Engineer: The target is a primase, or possibly one domain of it: MSNPVFDRFEKKSNLTKSHRRSKTQEREVAKRVGGRLTPASGAREVKGDVRVKRVVRIECKTTKNKSFSVTREMIEKLEMAATLSGEMPVLVVEFNDGAGRKQGELVICPSYVLDDLVEVN

The starting design is a 91-residue minibinder: PDPQAVRVLQLILRQIRYSPNLAMHARIYGAIREEASRAQRRALRDAFRAHPDEIERALRQGGERHGDEYRDQIRELLDELIAWAEAVDND

Predicted starting complex, target first:
């Protein structure tokens, strides 16, 4: 038997968990790569949640859905910011289970990053 | 040359080799011209001067991957950026 007050608290808690998961993802990625979080300064052209200065600029996304759409605009904005600072653009997508538990993680980047992985001259 | 400027150059050359998106290249070069300080502009000039063989290799590789028309067009865009960097002491 459902309780309207209990249901309202459950919905609010789920939204809070999603927000916390997004911030947790950013901190986890920053720790993993030895990077720093980008301040929430609000500059509209600043892209990238995590930076390792002069190495990589990382945009973090987390979703409870089983798919995530990557658009050209999303990558191009990140690429512009990264190139200006001499940094490699990287998008990290985490898939979670809707309760904040990680189920998988993908790294998406422009194709020129791939050549660094295989050390081609 | 300044390591940061060399890193920016390396990224530009990788983009030339692997991305045929001329509009995006033009936007990136435009942003560099708009936002670079005089010191950054001079550092880029020095980086371009220090790496002529890498520039030509990237243009050749871009042409091999994306065609001669692409190579000619990206060379023109890159030459404009280089000329802008060379003019740093004229203003």
């Amino acid at each position: 038997m459902s309780n309207p007050v209990f249901d309202r608290f459950e919905k609010k808690s789920n939204l809070t968990k999603s927000h916390r998961r997004s911030k947790t993802q950013e901190r986890e990625v920053a720790k993993r790569v030895g990077g720093r979080l980008t301040p929430a300064s609000g500059a509209r052209e600043v892209k990238g949640d995590v930076r390792v200065k002069r190495v990589v600029r990382i945009e973090c996304k987390t979703t409870k859905n089983k798919s995530f759409s990557v658009t050209r605009e999303m990558i191009e904005k990140l690429e512009m910011a990264a190139t200006l600072s001499g940094e490699m653009p990287v998008l990290v997508v985490e898939f979670n289970d809707g309760a904040g538990r990680k189920q998988g993680e993908l790294v998406i980047c422009p194709s020129y990053v791939l050549d660094d992985l295989v050390e081609v001259n | 040359p300044d390591p940061q400027a060399v890193r920016v150059l390396q990224l530009i050359l990788r983009q030339i080799r692997y991305s045929p998106n001329l509009a995006m290249h033009a936007r990136i070069y435009g942003a560099i011209r708009e936002e670079a300080s005089r010191a950054q502009r001079r550092a880029l000039r020095d980086a371009f001067r220090a790496h002529p063989d890498e520039i030509e290799r990237a243009l050749r590789q871009g042409g091999e991957r994306h065609g001669d028309e692409y190579r000619d067009q990206i060379r023109e865009l890159l030459d404009e950026l280089i000329a802008w960097a060379e003019a740093v002491d004229n203003d």

How does it sit?

Analyst: All structures and outcomes here are predictions, untested by experiment. On binder helix 1, Gln4 and Arg7 hydrogen-bond to target loops, Leu11 rests on target Thr83 and Gly86 through Met88, and Arg14, Gln15 and Tyr18 gather around target Tyr112. Helix 2 lies along the target helix running through Glu76, Met80 and Leu84.

Engineer: What does the binder mutation Gln15Leu do?

Analyst: Predicted binding is weaker. Glutamine hydrogen-bonds to target Glu79, Thr83 and Tyr112. The mutant cannot be placed reliably, but leucine's inability to make those bonds is a likely cause.

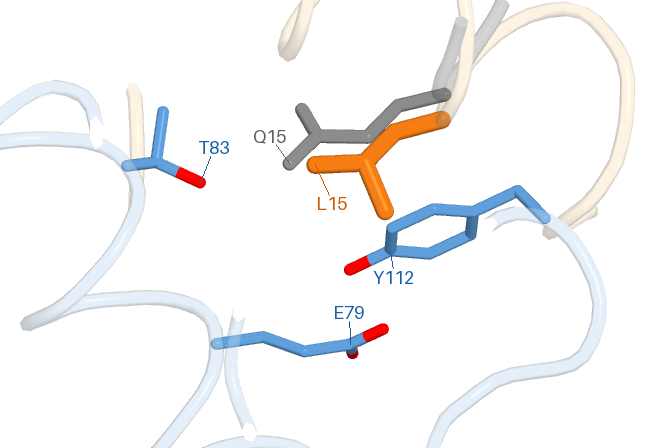
Gln15Leu, with the old side chain gray, the new one orange, and target Glu79, Thr83 and Tyr112 blue. The close-ups each come from a single predicted structure, whose polar contacts are dashed; the description keeps to bonds found in a majority of the models.

Engineer: And Met24Phe, on helix 2?

Analyst: It is about level by the score, so methionine stays. Met24 lies against target Glu76 and Met80. Phenylalanine is also hydrophobic, though where it settles is uncertain.

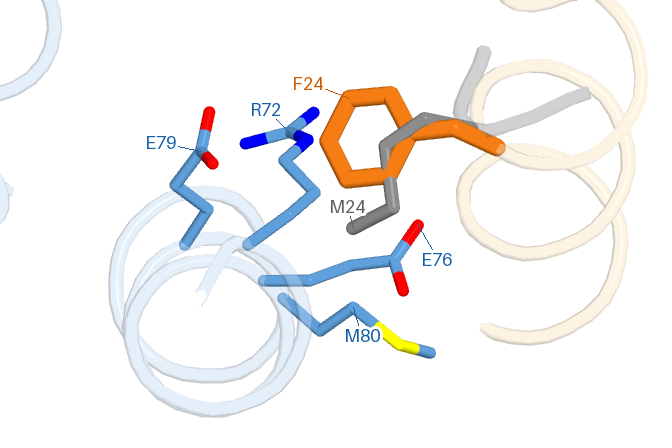
Met24Phe beside target Glu76, Glu79 and Met80.

Engineer: What about Leu11Phe?

Analyst: That mutant is inferior by the score. Leucine fits against target Thr83, Gly86, Glu87 and Met88. A rigid ring may be too bulky there, but there is no dependable structure to confirm it.

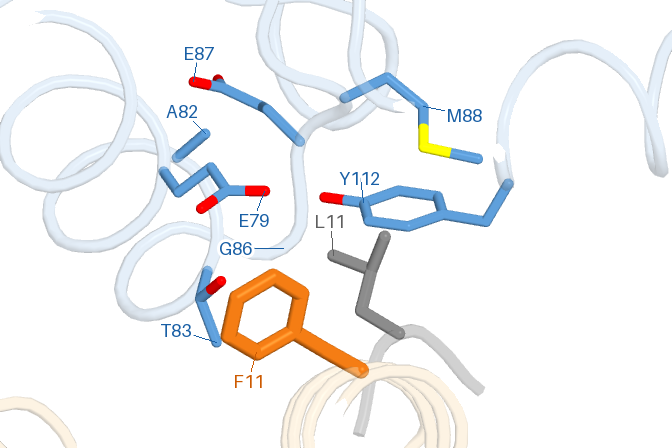
Leu11Phe with target Thr83, Gly86, Glu87 and Met88.

Engineer: Arg14Ser together with Pro20Asn?

Analyst: Predicted binding is essentially unchanged, and neither is kept. Serine still touches target Tyr112 but loses arginine's salt bridge to Asp116, suggesting that the bridge is dispensable. Binder position 20, in a loop, makes no lasting contact either way.

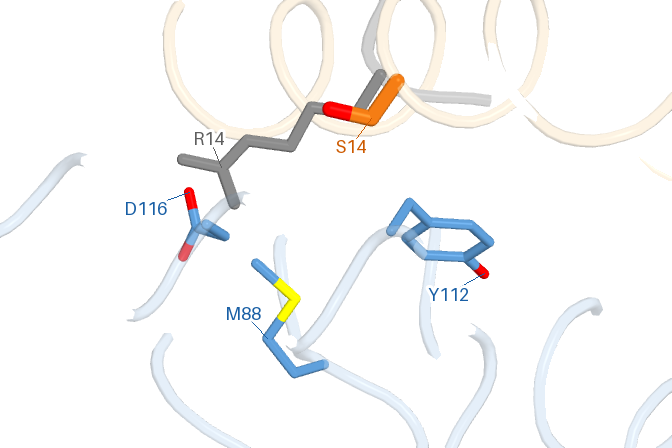
Arg14Ser near target Met88, Tyr112 and Asp116.

Engineer: How does Tyr18Lys fare?

Analyst: Binding is predicted to be weaker. Tyrosine lies against target Tyr112 and Asp115, hydrogen-bonding to the latter. Lysine's placement is unresolved, but a flexible chain probably replaces that broad ring poorly.

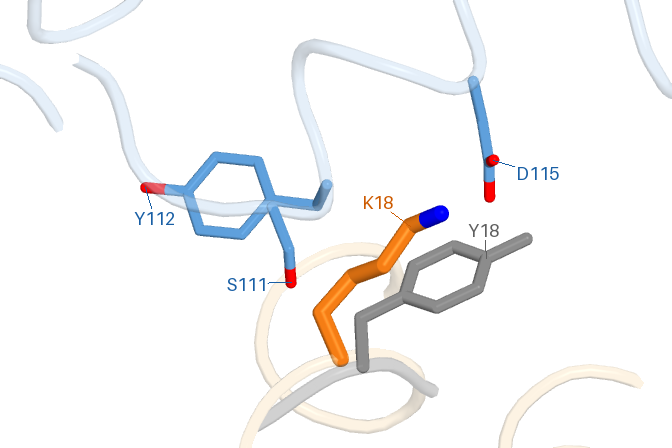
Tyr18Lys laid onto the earlier design's pose, with target Ser111, Tyr112 and Asp115.

Engineer: And Val8Leu, on helix 1?

Analyst: By the score it is inferior, leaving the starting design as the running best. Valine only grazes target Thr83, Leu84 and Gly86. The longer leucine may not fit, although the mutant's arrangement is too uncertain to tell.

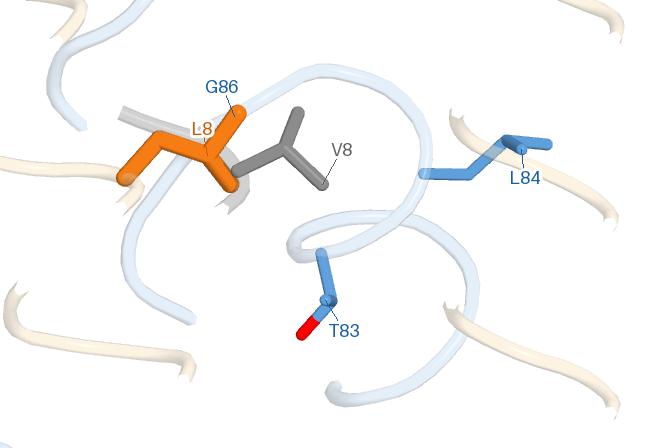
Val8Leu facing target Thr83, Leu84 and Gly86.

Engineer: What about Val8Pro?

Analyst: Predicted binding is stronger, and this becomes the running best. Proline nestles against target Leu84 and Gly86. Binder Ala31 also gains contact with target Met80, and binder Ala36 and Gln40 with target Leu84. Proline is often tolerated near a helix's start, and its compact ring may let helix 2 settle closer.

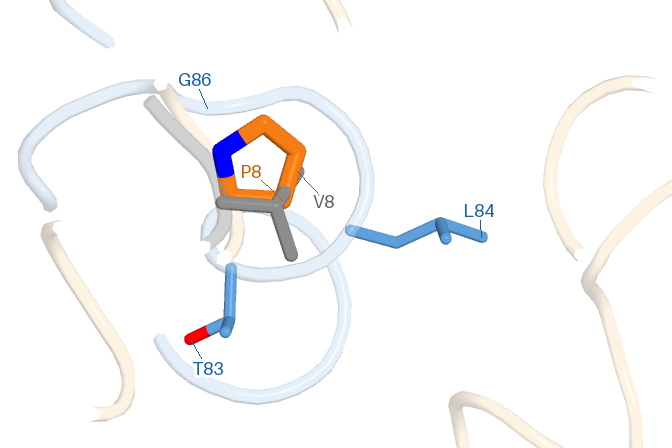
Val8Pro facing target Thr83, Leu84 and Gly86.

Engineer: On that background, Leu11Val with Arg14Ile?

Analyst: The pair is superior by the score, and both carry forward. Val11 keeps target Thr83 and Gly86 while giving up leucine's contacts with Glu87 and Met88. Ile14 trades the salt bridge for packing against target Met88 and Asp116. Isoleucine may cover the methionine that the smaller valine leaves free, but neither mutation can be credited alone.

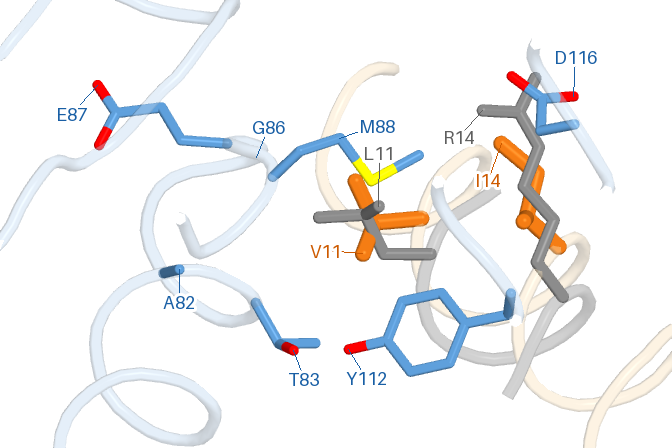
Leu11Val and Arg14Ile with target Thr83, Gly86, Met88 and Asp116.

Engineer: Gln4Met plus Ile12Val?

Analyst: There is no real change by the score, so the running best stands. Methionine leans on target Arg54 as glutamine does, and either side chain at binder position 12 merely brushes target Thr83.

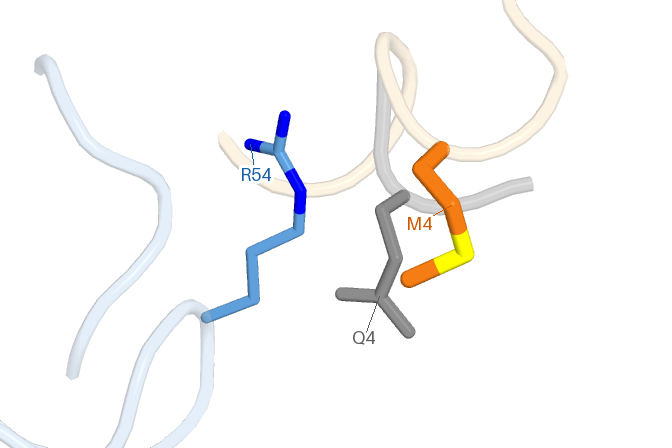
Gln4Met beside target Arg54.

Engineer: What happens with Tyr18Glu?

Analyst: Predicted binding is far weaker. In the running best, tyrosine contacts target Tyr112, Asp115 and Asp116 and hydrogen-bonds to Glu119. Glutamate still reaches the first two, but puts negative charge near Asp115 and Glu119. Repulsion probably compounds the loss of the ring.

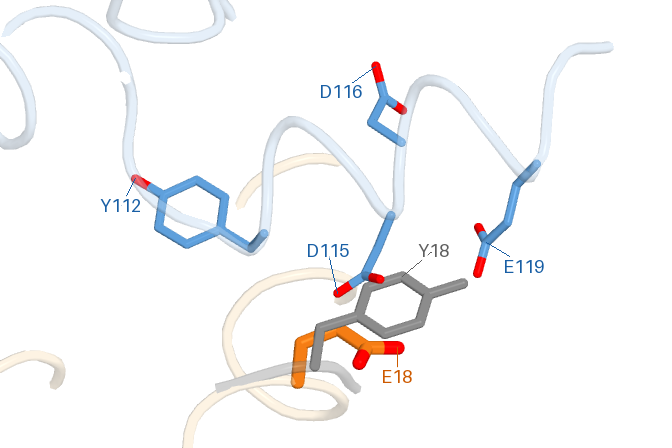
Tyr18Glu among target Tyr112, Asp115, Asp116 and Glu119.

Engineer: And Gln4Trp with Met24Tyr?

Analyst: This mutant is far inferior by the score. Tryptophan keeps target Arg54 and adds Lys53. Met24 now lies on target Glu79 and Tyr112, whereas tyrosine touches Glu76 and hydrogen-bonds to Glu79, leaving Tyr112. Binder Ala36 also loses target Leu84. Added bulk may disturb the fit, but either mutation could be responsible.

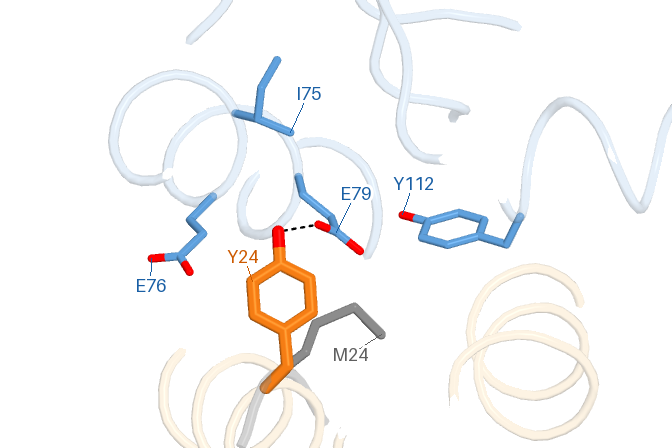
Met24Tyr with target Glu76, Glu79 and Tyr112.

Engineer: Glu35Pro, on helix 2?

Analyst: Predicted binding stays about the same, and glutamate is retained. It skims target Leu84, while proline meets target Glu45. Nearby contacts shuffle, with binder Met24 moving from target Tyr112 to Glu76, to no evident benefit.

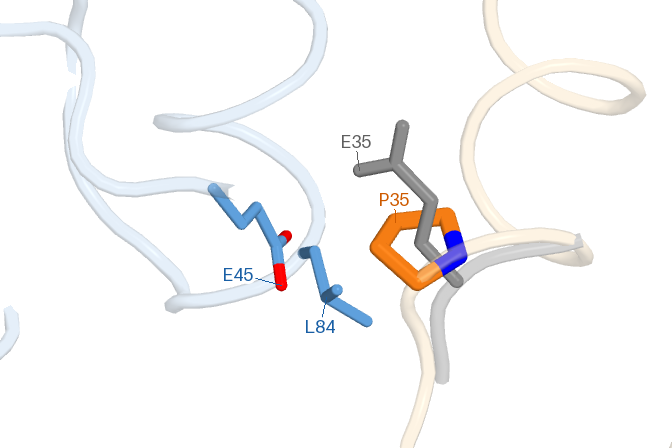
Glu35Pro with target Glu45 and Leu84.

Engineer: How about Tyr18Arg?

Analyst: Modelled binding is much weaker. Arginine keeps target Tyr112 and Asp115 and forms a salt bridge with Glu119, but loses Asp116, while binder Met24 loses target Glu79. Since lysine, glutamate and arginine all fall short, this acidic patch seems to value the aromatic ring above charge pairing.

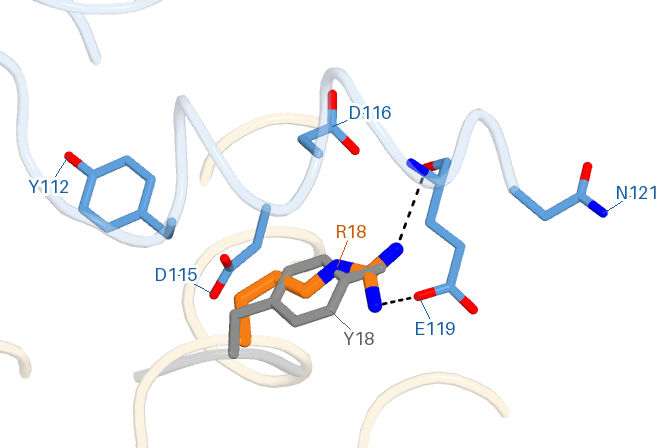
Tyr18Arg among target Tyr112, Asp115, Asp116 and Glu119.

Engineer: What does Pro8Asp do?

Analyst: It is far inferior by the score. Proline's packing on target Leu84 and Gly86 gives way to glancing contact with Thr83, Ser85 and Gly86. Binder Arg7 gains a salt bridge to target Asp116, but binder Ile14 loses target Met88. Holding a charge partly away from water here is probably costly.

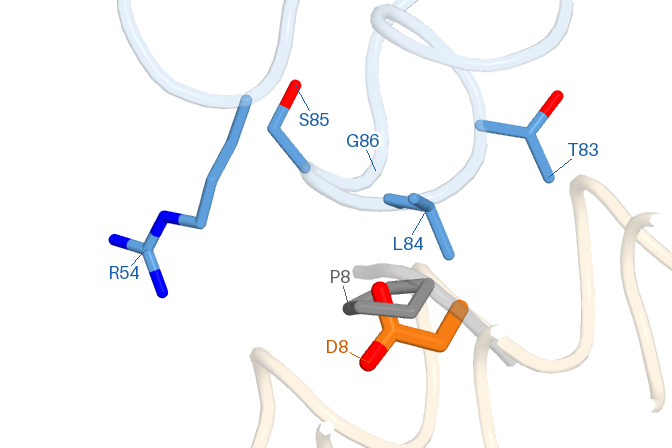
Pro8Asp near target Thr83, Leu84, Ser85 and Gly86.

Engineer: And Arg17Leu, on helix 1?

Analyst: The two are comparable by the score, so arginine stays. It hardly reaches target Glu119, and leucine finds no consistent partner, as expected at an interface's edge.

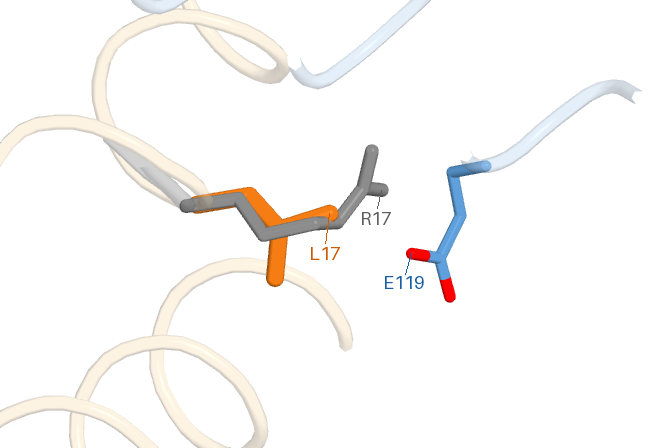
Arg17Leu near target Glu119.

Engineer: Ile14Val?

Analyst: Predicted binding is much the same, and isoleucine remains. Valine preserves the contacts with target Met88 and Asp116 and adds Tyr112, so either branched hydrophobic residue seems to serve.

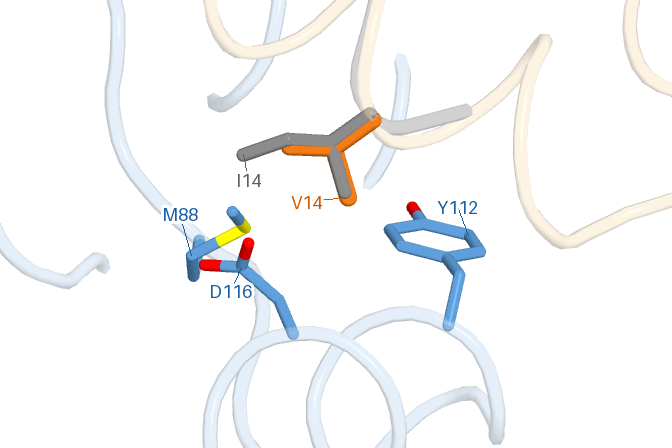
Ile14Val with target Met88, Tyr112 and Asp116.

Engineer: What about Pro8Val?

Analyst: Predicted binding is stronger, making this the running best. Valine keeps target Gly86 but leaves Leu84, as do binder Ala36 and Gln40. Meanwhile, binder Gln4 gains a hydrogen bond to the backbone of target Ser85, and binder Arg27 meets target Met80. This reverses the earlier preference for proline, perhaps because binder positions 11 and 14 have since changed, though the contacts do not settle why.

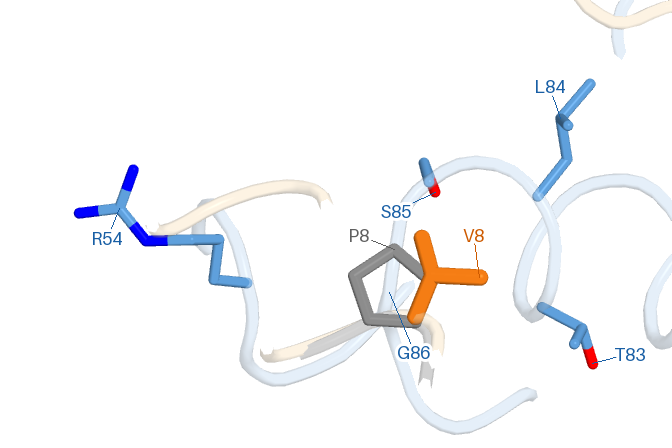
Pro8Val near target Leu84, Ser85 and Gly86.

Engineer: And Gln15Tyr with Met24Phe?

Analyst: Computed binding is far weaker. Tyr15 keeps glutamine's hydrogen bond to target Thr83 but loses the one to Tyr112. Phe24 retains target Glu79 but also loses Tyr112, and binder Gln4 loses its bond to target Ser85. Met24Phe alone is neutral in the starting design, which casts suspicion on Gln15Tyr, although the background differs.

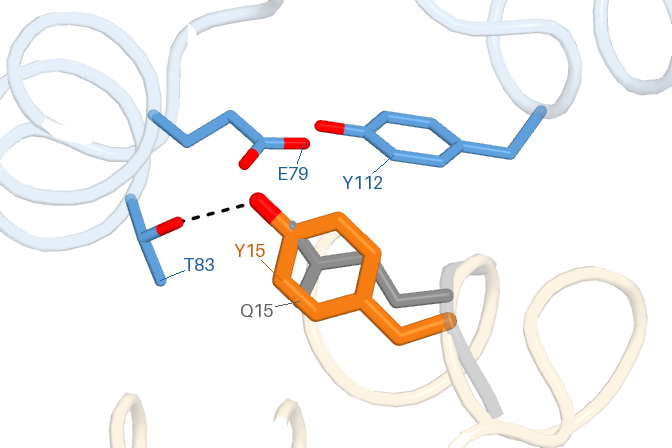
Gln15Tyr with target Glu79, Thr83 and Tyr112.

Engineer: Which design ranks highest overall?

Analyst: The one carrying Leu11Val and Arg14Ile, with valine back at position 8. It is far superior to the start by the score, and its interface is predicted with confidence.

Its sequence is: PDPQAVRVLQVILIQIRYSPNLAMHARIYGAIREEASRAQRRALRDAFRAHPDEIERALRQGGERHGDEYRDQIRELLDELIAWAEAVDND

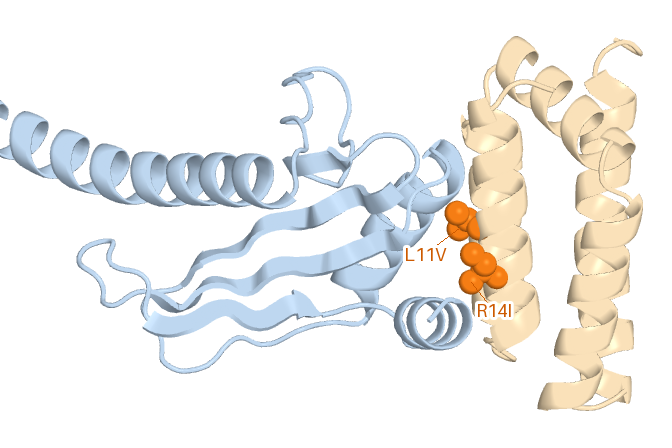
The whole final complex, with the target pale blue, the binder pale orange, and the Leu11Val and Arg14Ile side chains as orange spheres.

Engineer: So what does this target want from a binder?

Analyst: The predictions favor Gln15, hydrogen-bonding to target Thr83 and Tyr112, and Tyr18, with its ring against target Tyr112, Asp115 and Asp116. They favor compact nonpolar side chains facing the target loop around Gly86: valine or proline at binder position 8, depending on background, and valine at 11 paired with isoleucine or valine at 14, which covers target Met88.

In the modelled complex, binder Gln4 and Arg7 hold the target backbone near Arg54, Ser85 and Gly86. On helix 2, Arg27 forms salt bridges with target Glu76 and Glu79, while binder Met24, Ile28, Ala31 and Ile32 supply packing, though of these five only Met24 is varied.

The predictions disfavor charge at binder positions 8 and 18, leucine at 8, phenylalanine at 11, replacing Gln15, and large aromatics at 4 and 24 together. Binder positions 12, 17, 20 and 35 appear indifferent to the mutations tried.